User: The target is 2,3,4,5-tetrahydropyridine-2,6-dicarboxylate N-acetyltransferase: MKAKLDKTNPKGVHIGAGTYIAFGSVILTHDMCRAIHKDVKIGENCFIGGNSIIMPGVTLGDSCIVAAGAVVTKDVSSGTIVAGNPAVVIRENIKTKALGILINE

The starting design is an 82-residue minibinder: SRNMRKQKLFDLALFVLISLQIKEDVTISDKEADEFLDEMDDFIEEIVDKGEEKELRKKVAKKARKIFERLKARVEARKANN

Co-folded model of the target and the binder:
Amino acid sequence: MKAKLDKTNPKGVHIGAGTYIAFGSVILTHDMCRAIHKDVKIGENCFIGGNSIIMPGVTLGDSCIVAAGAVVTKDVSSGTIVAGNPAVVIRENIKTKALGILINE
Amino acid sequence: SRNMRKQKLFDLALFVLISLQIKEDVTISDKEADEFLDEMDDFIEEIVDKGEEKELRKKVAKKARKIFERLKARVEARKANN
């Protein structure tokens, strides 16, 4: 796990087994506008692409892929690929193995 | 450090695989995923001390694509036989 965690609340990031977080990704748990902390939860077997940003309070399910450079502002259901800023769904109903590798079984 | 350099190259290999899988709509078996990871790990270990980061990144991307194309061909052969 090579994520850059929000220094103000590193305990507020929960990452499931087999999830890979690429270099340059930032996971934020501090809502600067309201001066509060909101936990981020990321499920199992996800791939969080390089230089992406996960906003405070976001929950990602299992087997999610966040494309490189994406800015995730809303929850992402299990088995979903999101991309862009703000991130939008580009594919659903995927299965992954550890590290987010796309599998058929 | 050496471990950091290897990790960055591995990050690139994984990015290339997953990006190609998405672009070309290719899924692979658990065993094929392990095959990719093992081959890339071995390849990166062989080259990590033998060049500048920019050149090593090109080699890693090329290797990852080559392995992906081999696995894709295997997947397509399975579908043709089914």

Where do they meet?

Model: The binder's first helix lies across the target's Tyr20, Phe23 and Phe47. The following loop runs beside target residues Ile101 to Asn104, and the second helix covers the target's Leu99 and Ile101. All structures and binding outcomes here are computed, not measured.

User: Claim: the Ile28→Leu, Asp30→Ser candidate is a better binder than the starting design. Agree or disagree?

Model: Agree, it is predicted to bind far better. In the binder's loop, Leu28 gives up Ile28's packing against the target's Ile101, but its backbone hydrogen-bonds to target Asn104 as well as Leu102. On the second helix, Asp30 only grazes the target, whereas Ser30 hydrogen-bonds to its Glu105. Longer backbone pairing or the removal of an acid near Glu105 could explain the gain. Both mutations enter the baseline, the best design so far.

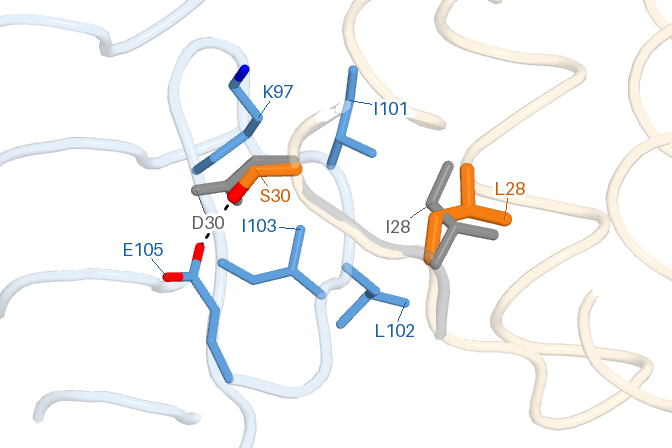
Ile28→Leu and Asp30→Ser, with old side chains gray, new ones orange, and target residues including Lys97, Leu102 and Glu105 blue. Dashes in these pictures mark polar contacts in a single prediction; the text counts only contacts that most of the models share.

User: True or false: compared with the baseline, Thr27→Val changes binding very little.

Model: False; predicted binding deteriorates. Either loop residue rests against the target's Leu102, Ile103 and Asn104, so the contacts don't explain it. Valine replaces a hydroxyl with a methyl, which may suit a partly polar setting less well. Thr27 stays.

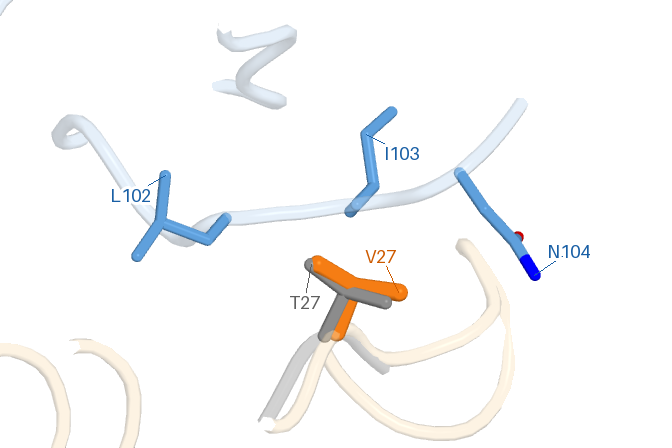
Thr27→Val beside the target's Leu102, Ile103 and Asn104.

User: Is Phe15→Gln with Leu17→Phe an improvement over the baseline?

Model: Yes, a predicted improvement. On the first helix, Phe15 only brushes the target's Phe47 and Ala68, while Gln15 packs against Phe47 and hydrogen-bonds to the backbone of target Gly50. Phe17 has less contact with the target's Ile101 than Leu17 does. Elsewhere, the binder's Ile18 and Ile22 gain packing, and its Ser30 bonds to target Lys97. The glutamine's bond is a plausible cause, but the mutations come together, and both carry forward.

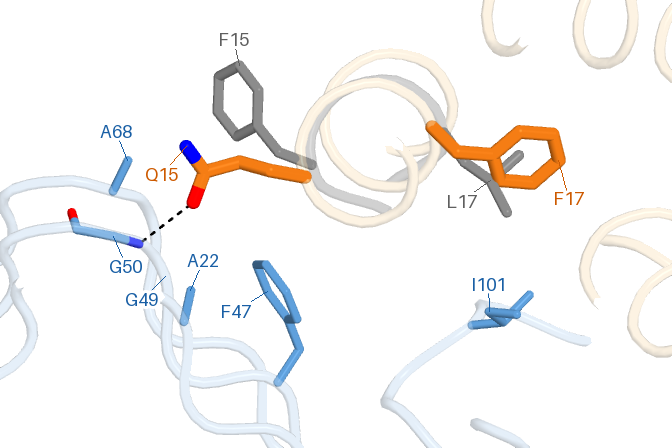
Phe15→Gln and Leu17→Phe with the target's Phe47, Gly50, Ala68 and Ile101.

User: Does Thr27→Glu help or hurt?

Model: Neither, in the prediction. Glu27 keeps the loop's contacts with the target's Leu102, Ile103 and Asn104. Taken with valine, this suggests that polarity matters more here than exact shape. The baseline is unchanged.

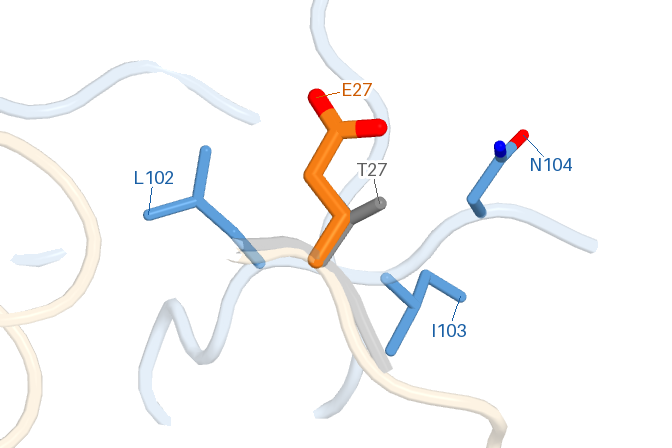
Thr27→Glu alongside target residues Leu102, Ile103 and Asn104.

User: Say what Lys8→Phe with Phe36→Tyr does to the interaction.

Model: Nothing notable; the modelled interaction holds. On the first helix, lysine and phenylalanine both lie against the target's Phe23, so a ring seems to add little. On the second, Tyr36 only skims the target's Ile101, which Phe36 packs against. The binder's Ser30 also loses its bond to target Lys97. Neither mutation is kept.

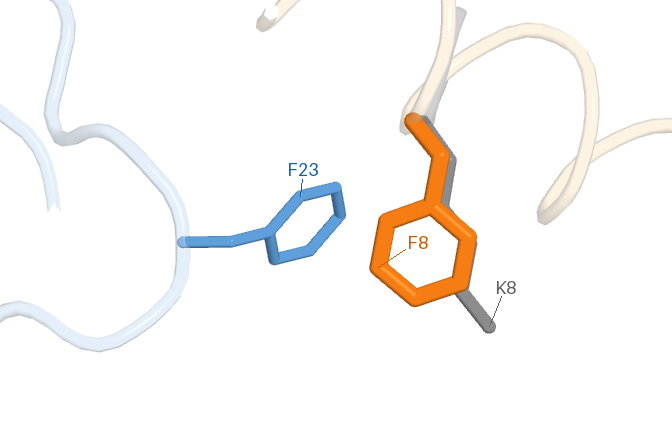
Lys8→Phe next to the target's Phe23.

User: What does Leu14→Phe do to the binder's affinity?

Model: It lowers predicted affinity sharply. Leu14 sits midway along the first helix, among the target's Tyr20, Phe47, Leu99 and Ile101. Phenylalanine reaches the same residues, but the binder's Phe10, Ile18 and Ile22 lose packing against target Leu99, Ile101 and Ile65, respectively. The larger ring probably props the helix away from the surface. Leu14 remains.

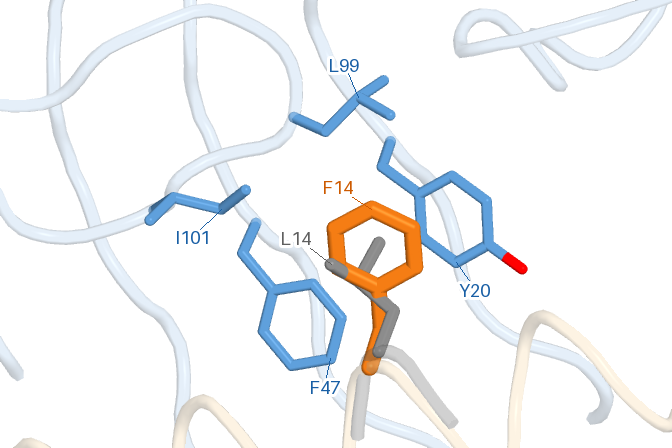
Leu14→Phe among the target's Tyr20, Phe47, Leu99 and Ile101.

User: Claim: the Ile18→Leu, Val26→Trp candidate binds better than the baseline. Agree or disagree?

Model: Disagree; it is expected to bind worse. On the first helix, Leu18 retains the target's Phe47, Gly100 and Ile101 but misses Ile65. In the loop, Trp26 scarcely reaches target Leu102, just like Val26. Hydrogen bonds from the binder's Gln15 and Ser30 also disappear. Altered branching or added bulk could be responsible, and both mutations are dropped.

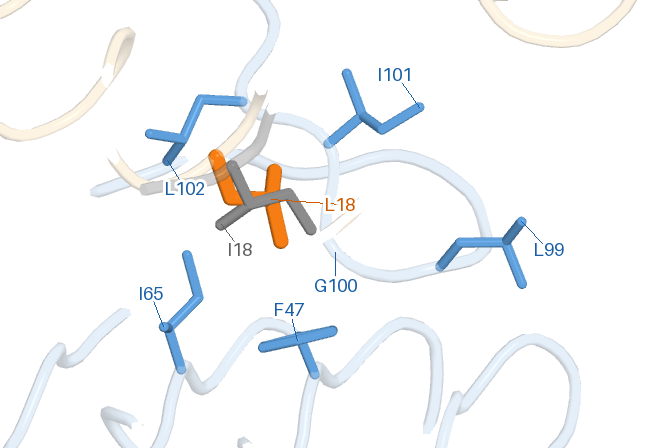
Ile18→Leu with the target's Phe47, Ile65, Gly100 and Ile101.

User: True or false: Gln21→Arg with Phe36→Ile changes binding very little.

Model: False; computed binding deteriorates greatly. In the baseline, Gln21 on the first helix hydrogen-bonds to the backbone of the target's Leu102, and Phe36 on the second covers target Ile101. The candidate cannot be placed reliably on the target, so there are no new contacts to show which mutation is at fault. The baseline stands.

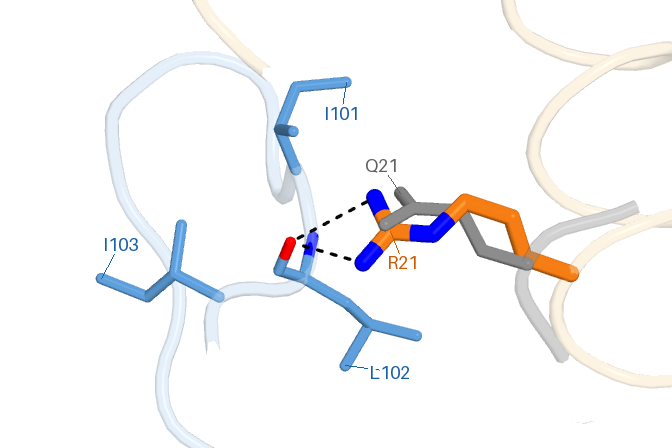
Gln21→Arg near the target's Ile101, Leu102 and Ile103.

User: Is Gln7→Ala an improvement over the baseline?

Model: Yes, predicted binding improves. Early in the first helix, Gln7 leans on the target's Lys2, while Ala7 just grazes its Phe23. Farther away, the binder's Ser30 gains a backbone hydrogen bond to target Lys97, and its Ile22 loses target Ile65. The local contacts offer no clear reason, though alanine's preference for helices may contribute. Ala7 joins the baseline.

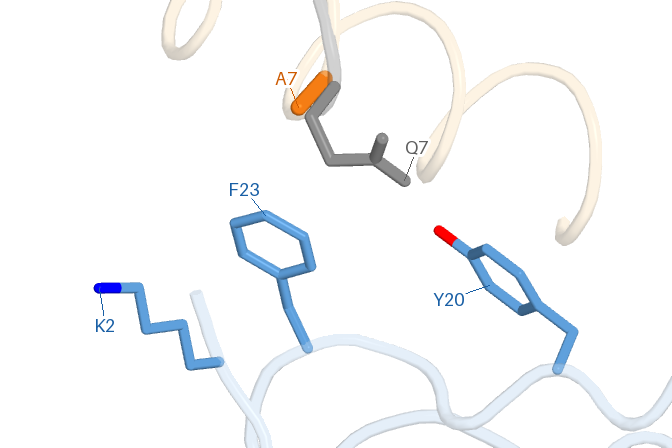
Gln7→Ala with the target's Lys2, Tyr20 and Phe23.

User: Does Lys8→Glu help or hurt?

Model: Neither, as modelled. Glu8 rests on the target's Phe23 as lysine does, although the binder's Met4 loses contact with that ring. Reversing the charge matters little, which suggests that this contact uses the side chain's carbon stem. Lys8 stays.

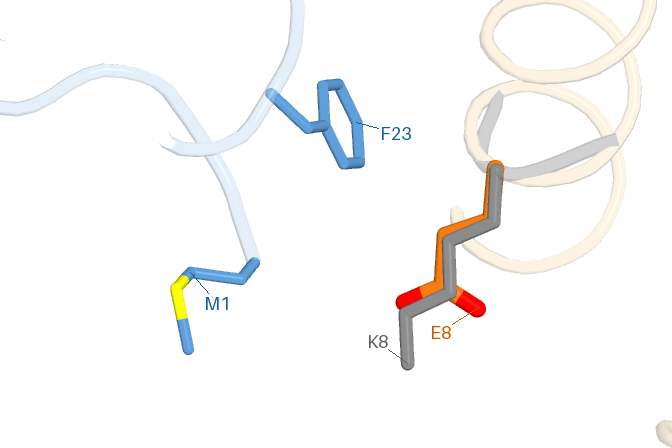
Lys8→Glu near the target's Met1 and Phe23.

User: Say what Gln21→Ile does to the interaction.

Model: It loosens the predicted interaction greatly. Ile21 still touches the target's Leu102, but its side chain cannot make glutamine's hydrogen bond to that backbone. The binder's Ile18 and Thr27 also lose packing against target Gly100 and Leu102, respectively. The missing bond and a branch close to the helix backbone may together unsettle this region. Gln21 is retained.

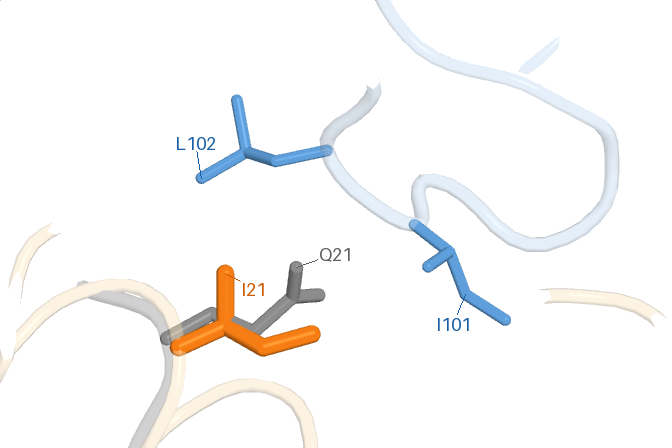
Gln21→Ile beside the target's Ile101 and Leu102.

User: What does Asp11→Glu with Ile22→Met do to affinity?

Model: It lowers computed affinity by a wide margin. Both first-helix positions keep their partners: Glu11 hydrogen-bonds to the target's Tyr20 and Phe23 backbone, and Met22 meets its Ile81 and Arg91. However, the binder's Phe10 loses target Tyr20, and its Gln15 loses target Ala22 and the bond to Gly50. Longer side chains may preserve their own contacts by displacing the helix, though neither mutation can be singled out. Both are discarded.

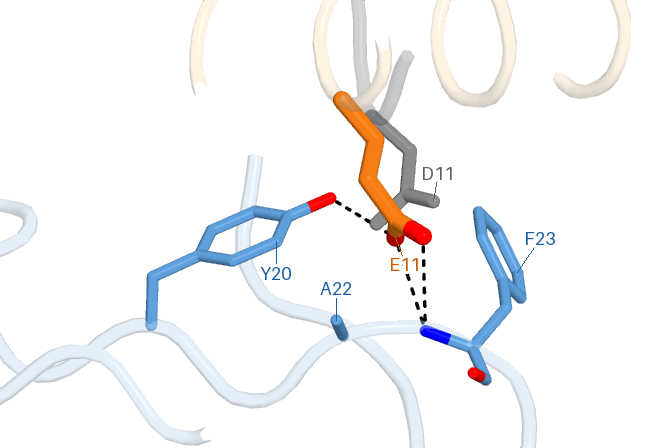
Asp11→Glu with the target's Tyr20, Ala22 and Phe23.

User: Claim: the Phe17→Leu, Asp42→Asn candidate is a better binder than the baseline. Agree or disagree?

Model: Disagree; it is predicted to be about equal. Restoring Leu17 recovers packing against the target's Ile101, while the binder's Phe36 loses it. Position 42, on the second helix, has no lasting target contact either way. This hints that Gln15 matters more than Phe17 in their joint gain. The baseline keeps Phe17 and Asp42.

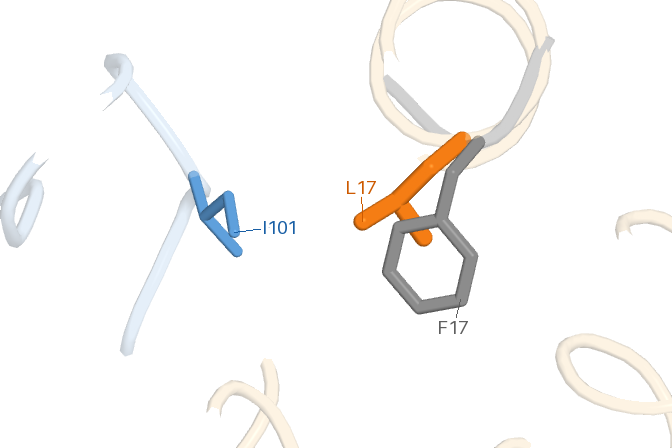
Phe17→Leu next to the target's Ile101.

User: True or false: Leu14→Glu with Ala33→Glu changes binding very little.

Model: False; predicted binding deteriorates severely, and no dependable bound arrangement emerges. Leu14 ordinarily sits amid the target's Tyr20, Phe47, Leu99 and Ile101, and Ala33 on the second helix also touches Ile101. Burying carboxylates against these largely nonpolar groups is probably costly, though the two effects can't be separated. Neither mutation carries forward.

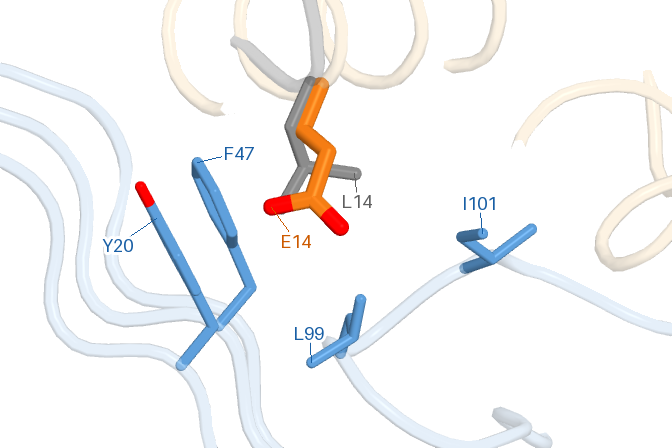
Leu14→Glu, overlaid on the baseline's pose, among the target's Tyr20, Phe47, Leu99 and Ile101.

User: Is Gln21→Met with Leu37→Lys an improvement over the baseline?

Model: No, it's on par in the prediction. Met21 loses the hydrogen bond to the target's Leu102 but lies against both Ile101 and Leu102. On the second helix, Lys37 keeps leucine's contact with target Leu99 and loses Ile101. The glutamine's bond therefore seems replaceable, perhaps because flexible methionine compensates through packing where isoleucine cannot. The baseline stays as it is.

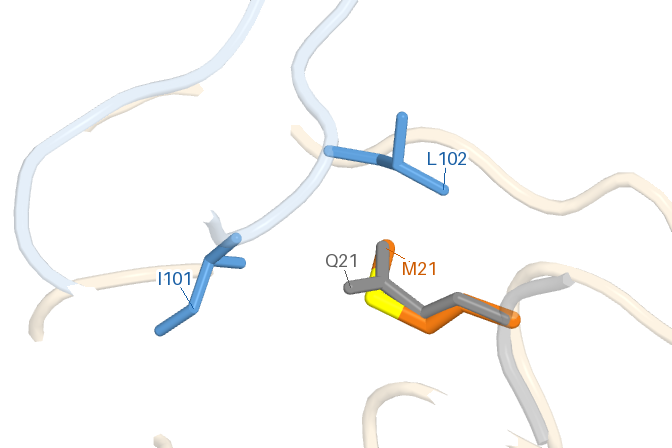
Gln21→Met alongside the target's Ile101 and Leu102.

User: Does Leu28→Glu with Leu37→Ile help or hurt?

Model: It hurts predicted binding badly. Glu28 keeps the loop's backbone bond to the target's Asn104 but loses the one to Leu102. Ile37 covers target Leu99 and Ile101 as leucine does, while the binder's Gln15 and Ile18 lose some packing. Disrupted loop pairing is a plausible cause, although position 37 may contribute. Both leucines stay.

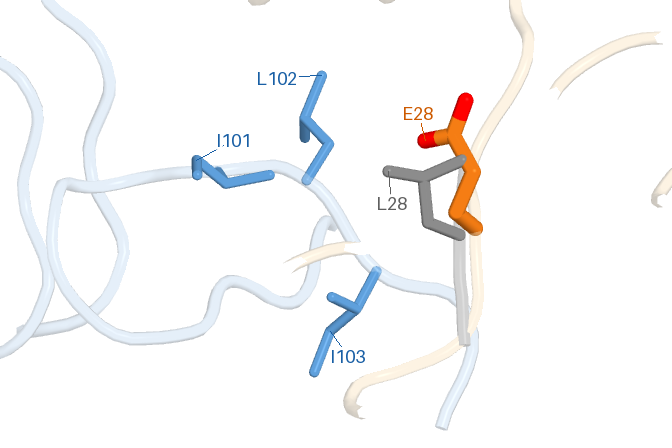
Leu28→Glu near the target's Ile101, Leu102 and Ile103.

User: Say what Ile22→Trp with Ala33→Phe does to the interaction.

Model: It loosens the modelled interaction drastically, leaving no trustworthy placement of the binder. In the baseline, Ile22 near the first helix's end fits against the target's Ile81 and bonds through its backbone to target Arg91, while Ala33 meets target Ile101. Large rings may overfill either spot. Neither mutation is kept.

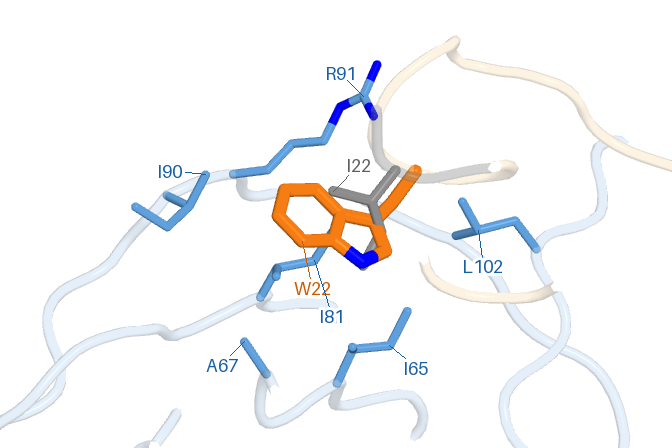
Ile22→Trp with the target's Ile65, Ile81, Arg91 and Leu102.

User: Which design is best overall?

Model: The one carrying Gln7→Ala, Phe15→Gln, Leu17→Phe, Ile28→Leu and Asp30→Ser, which has a confidently modelled interface and is predicted to bind far better than the start: SRNMRKAKLFDLALQVFISLQIKEDVTLSSKEADEFLDEMDDFIEEIVDKGEEKELRKKVAKKARKIFERLKARVEARKANN

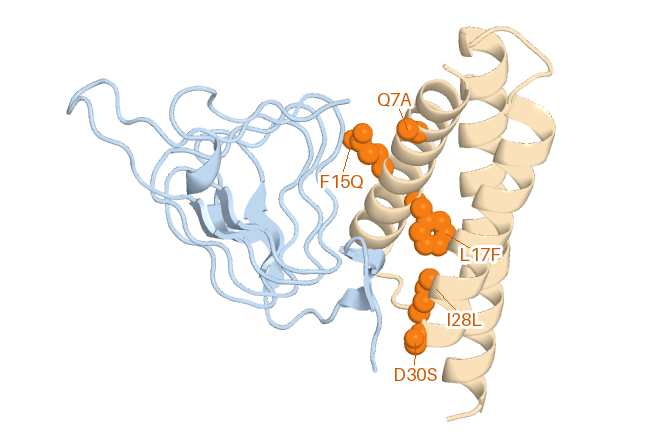
The final complex, with the target pale blue, the binder pale orange, and side chains that differ from the start as orange spheres.

User: What does this target want from a binder?

Model: The predictions favor a closely fitted hydrophobic face. The binder's Phe10, Leu14, Ile18 and Ile22 span the target's Tyr20, Phe47, Leu99 and Ile81, while its Ala33, Phe36 and Leu37 gather around target Ile101.

Around that face, they favor polar groups that reach the target's backbone: binder Asp11 to Phe23, Gln15 to Gly50, and Gln21 to Leu102, with methionine a possible substitute at 21. The binder's loop does best with a polar residue at 27 and with Leu28 pairing its backbone to target Leu102 and Asn104. At the rim, binder Asp25 meets target Arg91, and binder Ser30 and Asp34 meet target Lys97. A small residue suits binder position 7, while 8 and 17 appear tolerant.

The predictions disfavor phenylalanine at binder position 14, isoleucine at 21 and valine at 27. Less certainly, since the evidence comes from paired mutations, they also argue against acids at 14, 28 and 33, arginine at 21, and longer or bulkier side chains at 11, 22 and 33.